Nanobody variants against a carrier domain-containing protein

The surface covered by the nanobody ran across helices and adjoining loops of a carrier domain-containing protein from Pseudomonadota. It mixed exposed aliphatic side chains with glycines, serines and several acidic residues. All structures and binding changes described here were computed, and none was measured.

Target sequence: MDIPKELSSLLNEVLSLGGRASGFVAETPLLGSIPELDSMAVVTLITAMEERFGIVVDDDDIDGETFATFGSLAAFVQDKLGA

Starting nanobody: EVQLVESGGGVVQPGGSLRLSCAASGSLSSSSPPYWYRQAAGIERELIATIFSPGGTMYVDSVKGRFTISRDNSENTMYLQMNSLRAEDTGLYYCAAHVWRGITFDEYWGQGTLVTVSS

The two are predicted to dock like this:
């Protein structure tokens, strides 16, 4: 599984970005920079990530650092899959 | 509840420097990273910088290398050092915090501090 590629696809789907996430790089800021990514969208995205990647996200796993950049979100998914 | 108060704005010449402060009343944990935003007239508010625990930072390209975010946990205060200021940096500067409750967060904003870069 290509985590960055799958994550870009998921972001496009969940946030209705029209393909914009295909151009995201590790340094691309997310939370606070993408208006579609609000507190409601984060909940939806986490649920979609759990289903897509087969991971479990606990209440204590998540903060603003997790959603700071595309790279930090991808690393979070990688870490959950390696656990 | 968290209250945020910005200060340090003012009028400065191009090439000048300002240091903004954001004081929080209430506890900000590592799960509540503070953010700096700015808003110029007629433009949507834009994120410019954030600082994460333990000491990670993010800057947007337009300010990278000129602005420095820092945090004094003992004073519950965040700073934005702005150097090499340009006319384009003129605007209202807000601090914000996202206070996480499980997998969702509440958003708190200060009232803003005005920065004017003019000759």
């Amino acid at each position: 599984m290509d985590i960055p590629k799958e994550l870009s696809s998921l972001l496009n789907e969940v946030l209705s970005l029209g393909g914009r996430a295909s151009g995201f790089v590790a340094e691309t800021p997310l939370l606070g920079s993408i208006p579609e990514l609000d507190s409601m969208a984060v909940v939806t995205l986490i649920t979609a990530m759990e289903e897509r990647f087969g991971i479990v996200v606990d209440d204590d796993d998540i903060d603003g650092e997790t959603f700071a950049t595309f790279g930090s979100l991808a690393a979070f998914v990688q870490d959950k899959l390696g656990a | 509840e968290v209250q945020l108060v910005e200060s340090g704005g003012g009028v400065v010449q191009p090439g000048g420097s300002l240091r903004l402060s954001c004081a929080a009343s209430g506890s900000l944990s590592s799960s509540s990273p503070p953010y700096w935003y700015r808003q110029a007239a007629g433009i949507e508010r834009e994120l410019i910088a954030t600082i994460f625990s333990p000491g990670g930072t993010m800057y947007v390209d337009s300010v990278k290398g000129r602005f420095t975010i820092s945090r004094d946990n003992s004073e519950n205060t965040m700073y934005l050092q702005m150097n090499s200021l340009r006319a384009e940096d003129t605007g209202l500067y807000y601090c914000a915090a996202h206070v996480w409750r499980g997998i969702t967060f509440d958003e708190y904003w200060g009232q803003g501090t005005l920065v004017t870069v003019s000759s």

Residues were numbered sequentially along each chain, without an antibody numbering scheme. At the start, the binder's CDR3 laid H98, W100, I103 and F105 over a largely nonpolar patch that included target L31, V42, V43 and I46. Framework residues Y37 and L47 covered target G32, while CDR1 met target G64 and CDR2 met target P29 and A68. Each step made replacements in the baseline, the best binder design up to that point.

Step 1 was P33D/P54S/G56N. In CDR1, P33 had rested on target G64; in CDR2, P54 had grazed target E65 and G56 had no stable partner. The variant's predicted engagement with the target intensified, and it became the baseline. D33 hydrogen-bonded to the backbone of target G64, and both S54 and N56 hydrogen-bonded to target E65. Offering donors to that carboxylate plausibly helped, though the replacements were not separated.

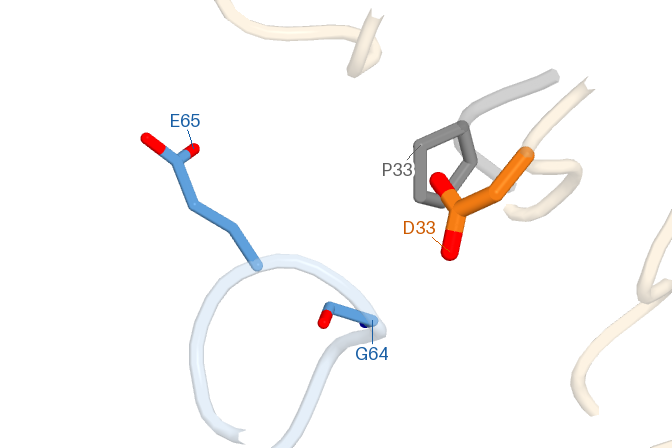
P33D beside target G64 and E65, with the old side chain in gray, the new one in orange and target residues in blue. Here and below, any dashes link polar atoms that lie close in one sampled model; the text follows the consensus of the predictions, so the two can differ.

Step 2 was F52H/T104Y/F105D. F52 had lain against target G64, E65 and A68, and T104 had skimmed target S39 and V43. F105 had covered target L31, D38 and S39, with a backbone hydrogen bond to that serine. In the model, the combination rendered the binder far less sticky, and it was dropped. No reliable binding arrangement emerged, so new contacts could not be read. Trading a phenyl ring for a carboxylate near target L31 and D38 was one plausible cause.

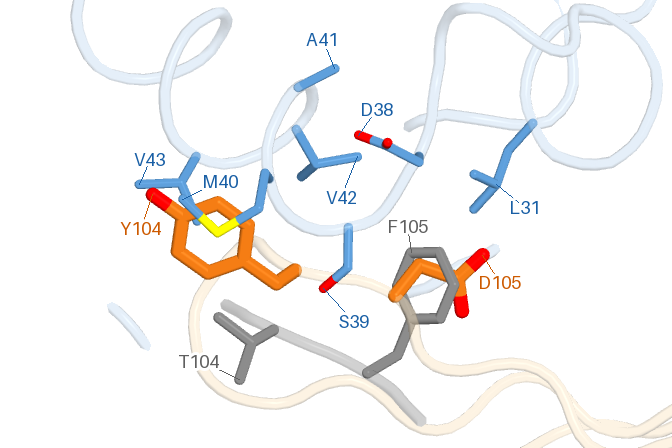
F105D and T104Y, laid onto the earlier design's pose, with target L31 and D38 through V43.

Step 3 was F52S/G102A/I103V. F52 had covered the patch around target A68, G102 had brushed target D59, and I103 had reached target V43, I46, D59 and I62. Predicted affinity fell below the baseline, which was kept. S52 hydrogen-bonded to target E65 and A102 met target D59, but V103 retained only target I46. The new contacts probably did not repay the nonpolar coverage lost at binder positions 52 and 103.

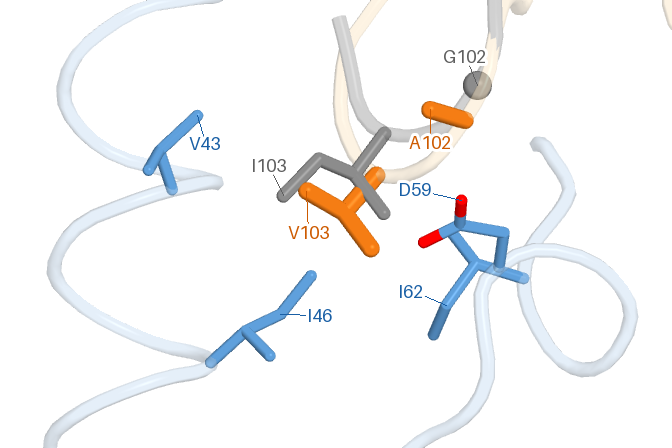
I103V and G102A with target V43, I46, D59 and I62.

Step 4, S54G/N56D/F105L, replaced the donors to target E65 and the ring over target L31, D38 and S39. Modelled engagement faded sharply, and the baseline stood. G54 made no lasting contact, and D56 put a negative charge beside target E65. L105 lost target D38 and the backbone hydrogen bond, while binder I103 lost much of its packing. Repulsion and a loosened CDR3 may both have contributed.

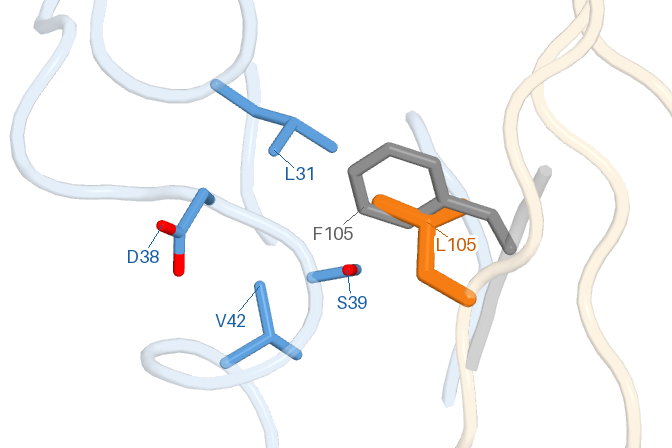
F105L with target L31, D38, S39 and V42.

Step 5, D33S, shortened the residue bonded to the backbone of target G64. The binder was predicted to be about as sticky as before, so D33 stayed. S33 only brushed that glycine, suggesting that the hydrogen bond had been worth little.

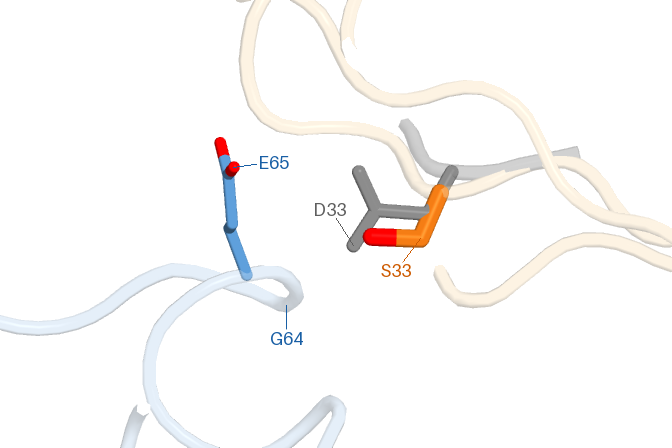
D33S near target G64 and E65.

Step 6 was G102A/F105V. G102 had been at the edge of target D59, and F105 had lain over target L31, D38 and S39. The pair lowered computed affinity and was not kept. A102 pressed against target D59, while V105 touched target S39 and V42 but missed L31 and D38. Binder I103 again lost contacts, hinting that the large ring helped seat the surrounding loop.

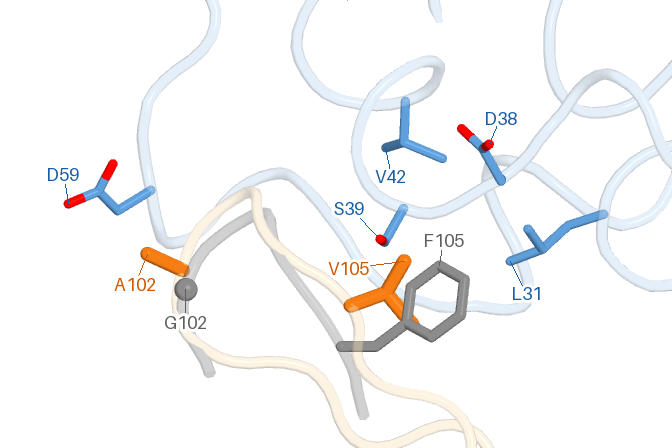
F105V and G102A with target L31, D38, S39, V42 and D59.

Step 7, F52Y/F105N, changed the rings facing target A68 and L31, respectively. Predicted engagement weakened greatly, and the variant was set aside. Y52 kept the old ring's partners, whereas N105 held only target S39. The contacts pointed toward lost coverage at position 105, although a cost from the tyrosine hydroxyl could not be excluded.

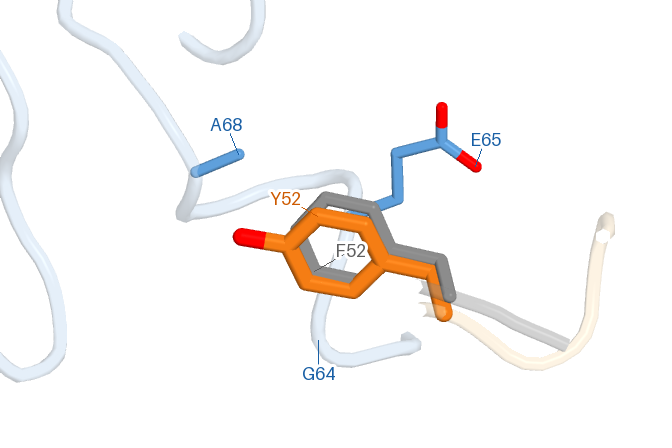
F52Y with target G64, E65 and A68.

Step 8, M58E, replaced a CDR2 methionine that had leaned on target P29. It left the modelled binder roughly as sticky as the baseline, and M58 was retained. E58 made only glancing contact with target T69, and hydrogen bonding to target S39 passed from binder F105 to T104. The proline contact appeared dispensable.

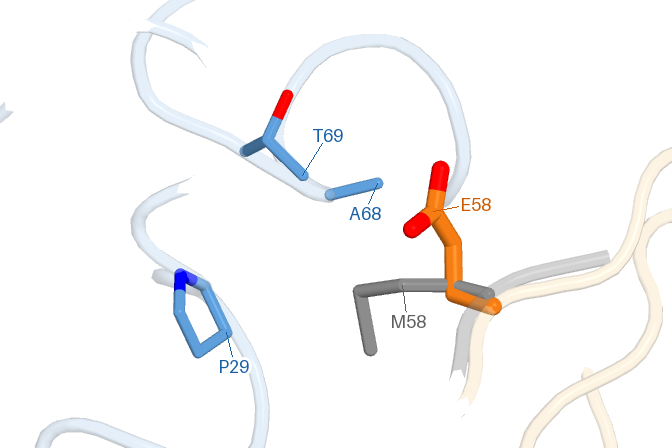
M58E with target P29, A68 and T69.

Step 9 was F52I/H98Y/I103L. F52 had covered target G64, E65 and A68, H98 had touched target L31, and I103 had sat among target V43, I46, D59 and I62. Expected affinity dropped, leaving the baseline unchanged. Y98 added target G32, but L103 gave up target V43 and I52 reached only target E65. Binder N56 also let go of that glutamate, and F105 lost its backbone hydrogen bond. A branched side chain may have supported CDR2 less well than a flat ring.

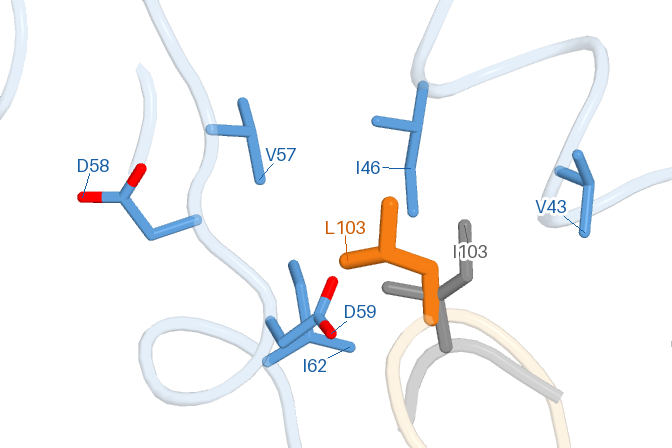
I103L with target V43, I46, V57, D58, D59 and I62.

Step 10, N56T, changed a residue that both touched and hydrogen-bonded to target E65. Computed engagement remained about steady, and N56 stayed. T56 preserved both interactions, so a hydroxyl seemed to serve as well as an amide.

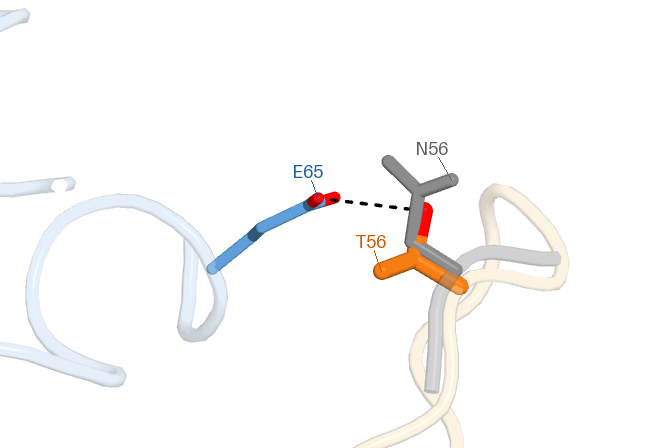
N56T beside target E65.

Step 11, N56R, put a positive charge in place of the same neutral partner of target E65. The binder came out neither clearly more nor less sticky in the prediction, and the baseline was kept. R56 formed a salt bridge with the glutamate. The cost of desolvating and ordering a long charged side chain may have offset the attraction.

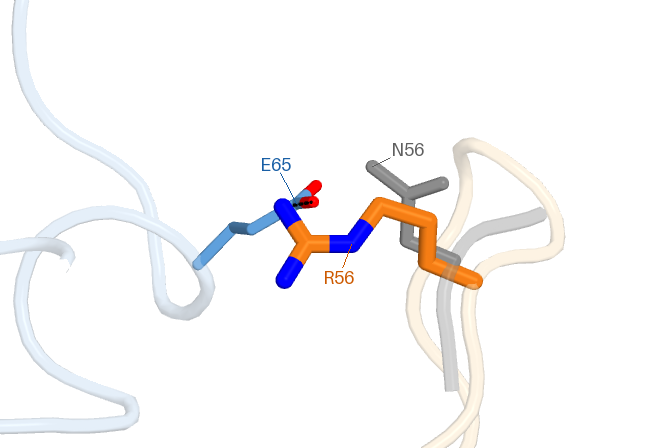
N56R beside target E65.

Step 12 was S31N/G102H. S31 in CDR1 had no consistent contact, and G102 had only grazed target D59. The pair raised predicted affinity and became the baseline. N31 still had no stable partner, H102 still only grazed the aspartate, and binder W100 lost its contact with target I62. The contacts did not explain the gain or show which replacement supplied it.

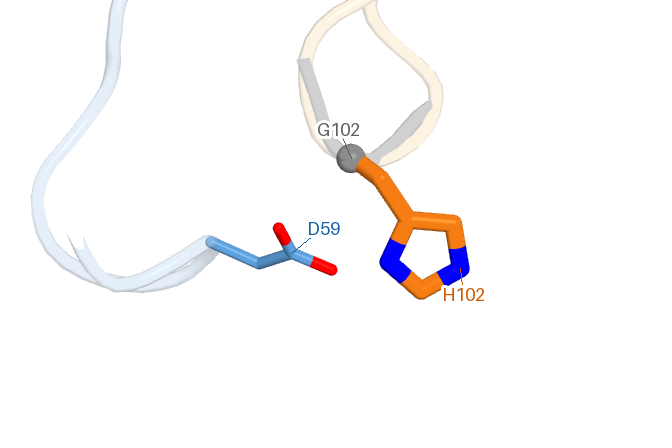
G102H beside target D59.

Step 13, F52R/F105T, replaced the rings over target G64, E65 and A68 and over target L31, D38 and S39. Modelled engagement fell steeply, and the variant was discarded. The binder could not be placed on the target with confidence. Presumably a flexible cation and a small polar residue could not together stand in for the broad nonpolar faces.

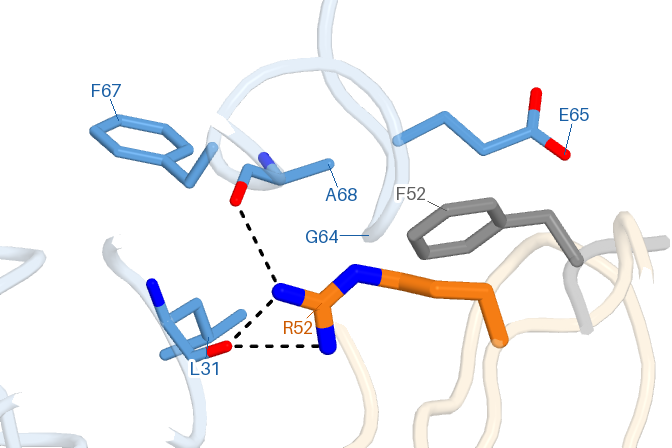
F52R with target L31, G64, E65, F67 and A68.

Step 14 was D33G/N56P. In this baseline D33 only skimmed target G64, while N56 remained bonded to target E65. The pair made the binder much less sticky in the model and was rejected. Neither new residue held a contact. Proline had no donor for the glutamate, and both replacements could have altered the shape of their loops.

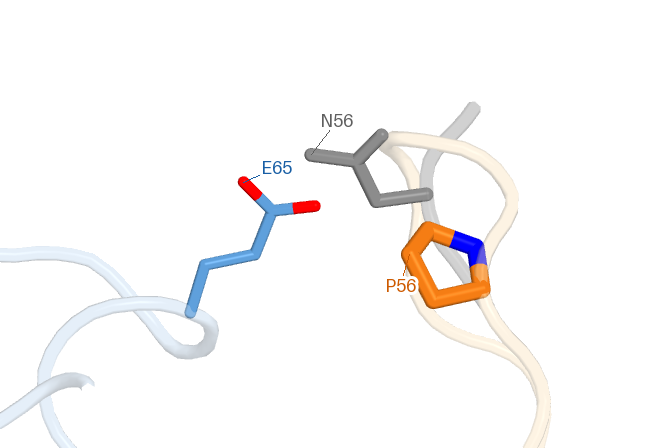
N56P near target E65.

Step 15, S54E/N56D, exchanged the hydrogen-bond partners of target E65 for acids. It lowered expected affinity, and the baseline held. Both bonds disappeared; E54 lay near target D63 and E65, and D56 lay against target E65. Repulsion between like charges probably added to the loss of the donors.

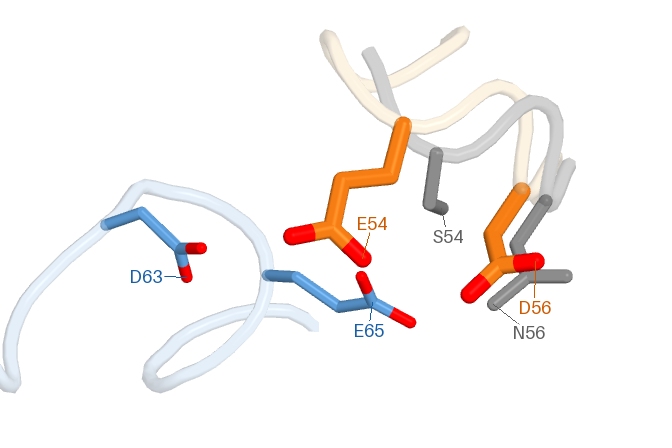
N56D and S54E with target D63 and E65.

Step 16 was Y35L/N56Y/F105T. Y35 in CDR1 had lightly touched target L31 and G32, N56 had bonded to target E65, and F105 had covered target L31, D38 and S39. Predicted engagement faded severely, and nothing was carried forward. No dependable complex was available to inspect. The result fitted the earlier losses involving F105, but the other replacements could have shared the blame.

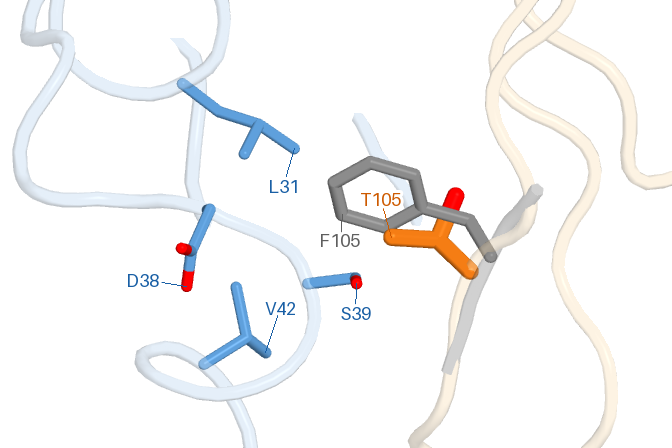
F105T with target L31, D38, S39 and V42.

Step 17, P34L, changed a CDR1 proline with no persistent target contact. It rendered the modelled binder stickier and entered the baseline. L34 also stayed off the target, while binder M58 moved from target P29 to A68 and binder W100 lost target D63. These shifts offered no clear explanation, though an indirect effect on loop conformation was possible.

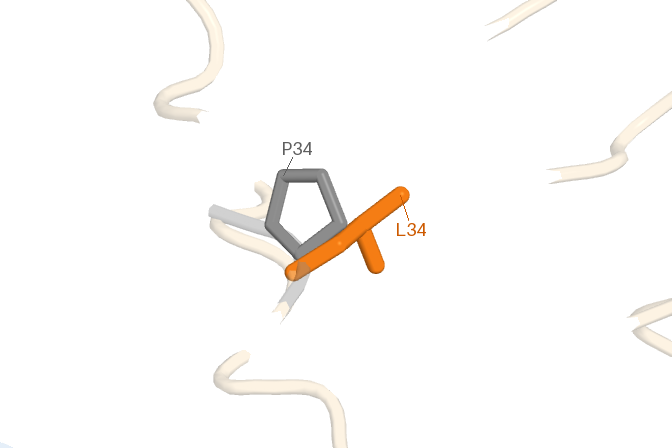
P34L, with no target residue close enough to be drawn.

Step 18, I103L, changed the branching of the side chain among target V43, I46, D59 and I62. Computed affinity stayed near the baseline, and I103 was retained. L103 lost target V43 but kept the rest, while binder W100 picked up target D63 and F67. The site seemed to accept either isomer, which suggested that the loss in step 9 owed more to the other replacements.

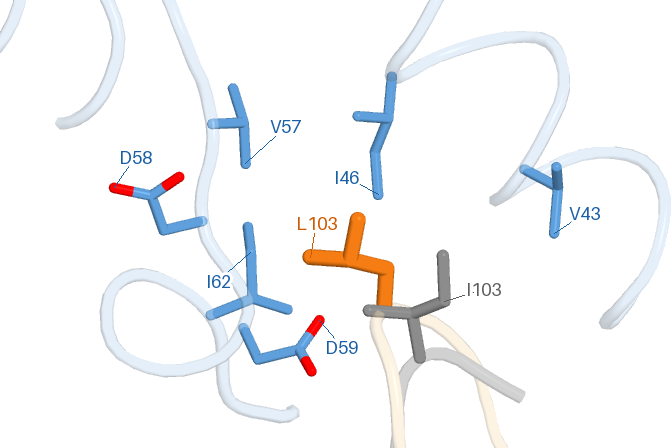
I103L among target V43, I46, V57, D58, D59 and I62.

Step 19 was F52S/H102K. F52 had rested on target G64, E65 and A68, and H102 had brushed target D59. Predicted engagement dropped a long way, and the baseline stood. S52 hydrogen-bonded to target E65, and K102 lay against target D59 and formed a salt bridge with target D60. However, the serine missed target G64 and A68, and binder L47 lost target G32. The added polar contacts apparently could not make up for the lost packing.

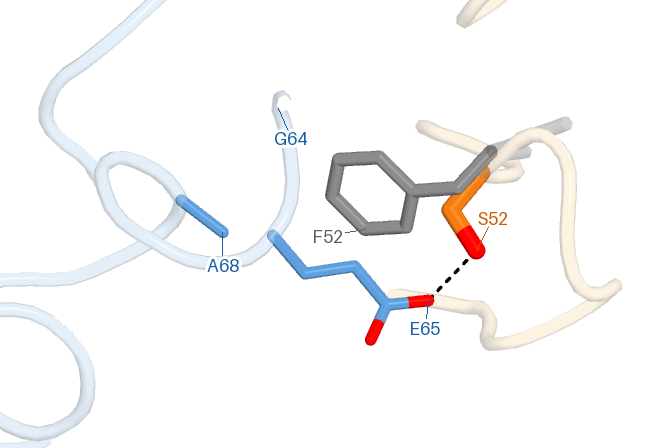
F52S with target G64, E65 and A68.

The best design overall was the baseline set in step 17, carrying S31N/P33D/P34L/P54S/G56N/G102H. Its predicted binding ranked far above that of the start, and its interface was modelled with confidence.

Final nanobody: EVQLVESGGGVVQPGGSLRLSCAASGSLSSNSDLYWYRQAAGIERELIATIFSSGNTMYVDSVKGRFTISRDNSENTMYLQMNSLRAEDTGLYYCAAHVWRHITFDEYWGQGTLVTVSS

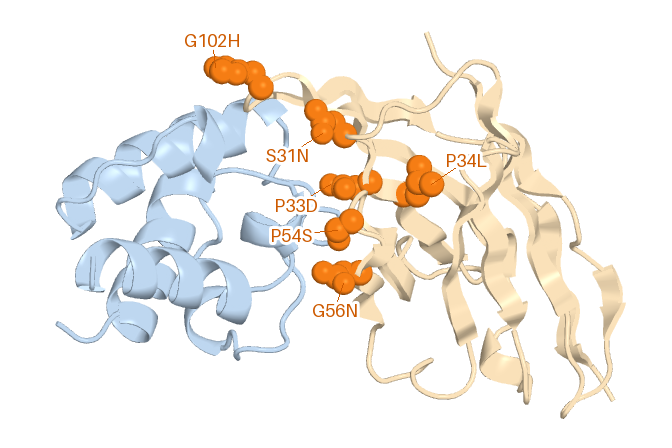
The whole final complex, with the target in pale blue, the binder in pale orange and side chains that differ from the start as orange spheres.

Taken together, the predictions favored a binder with phenylalanine at position 52, over target G64, E65 and A68, and at position 105, over target L31, D38 and S39. Every variant that replaced either ranked lower, though each also carried other replacements. Binder position 103 suited isoleucine or leucine against target I46 and I62. Binder H98 and W100 on target L31, and Y37 and L47 on target G32, completed this core, but none was varied alone.

Beside target E65, the predictions favored hydrogen-bond donors: serine at binder position 54 and asparagine, threonine or arginine at 56. They also favored leucine at 34 and the N31/H102 pair for reasons the contacts left open, and tolerated serine at 33 and glutamate at 58. They argued against acids at 54 and 56, against combining glycine at 33 with proline at 56, and against giving up aromatic coverage for an extra hydrogen bond or salt bridge.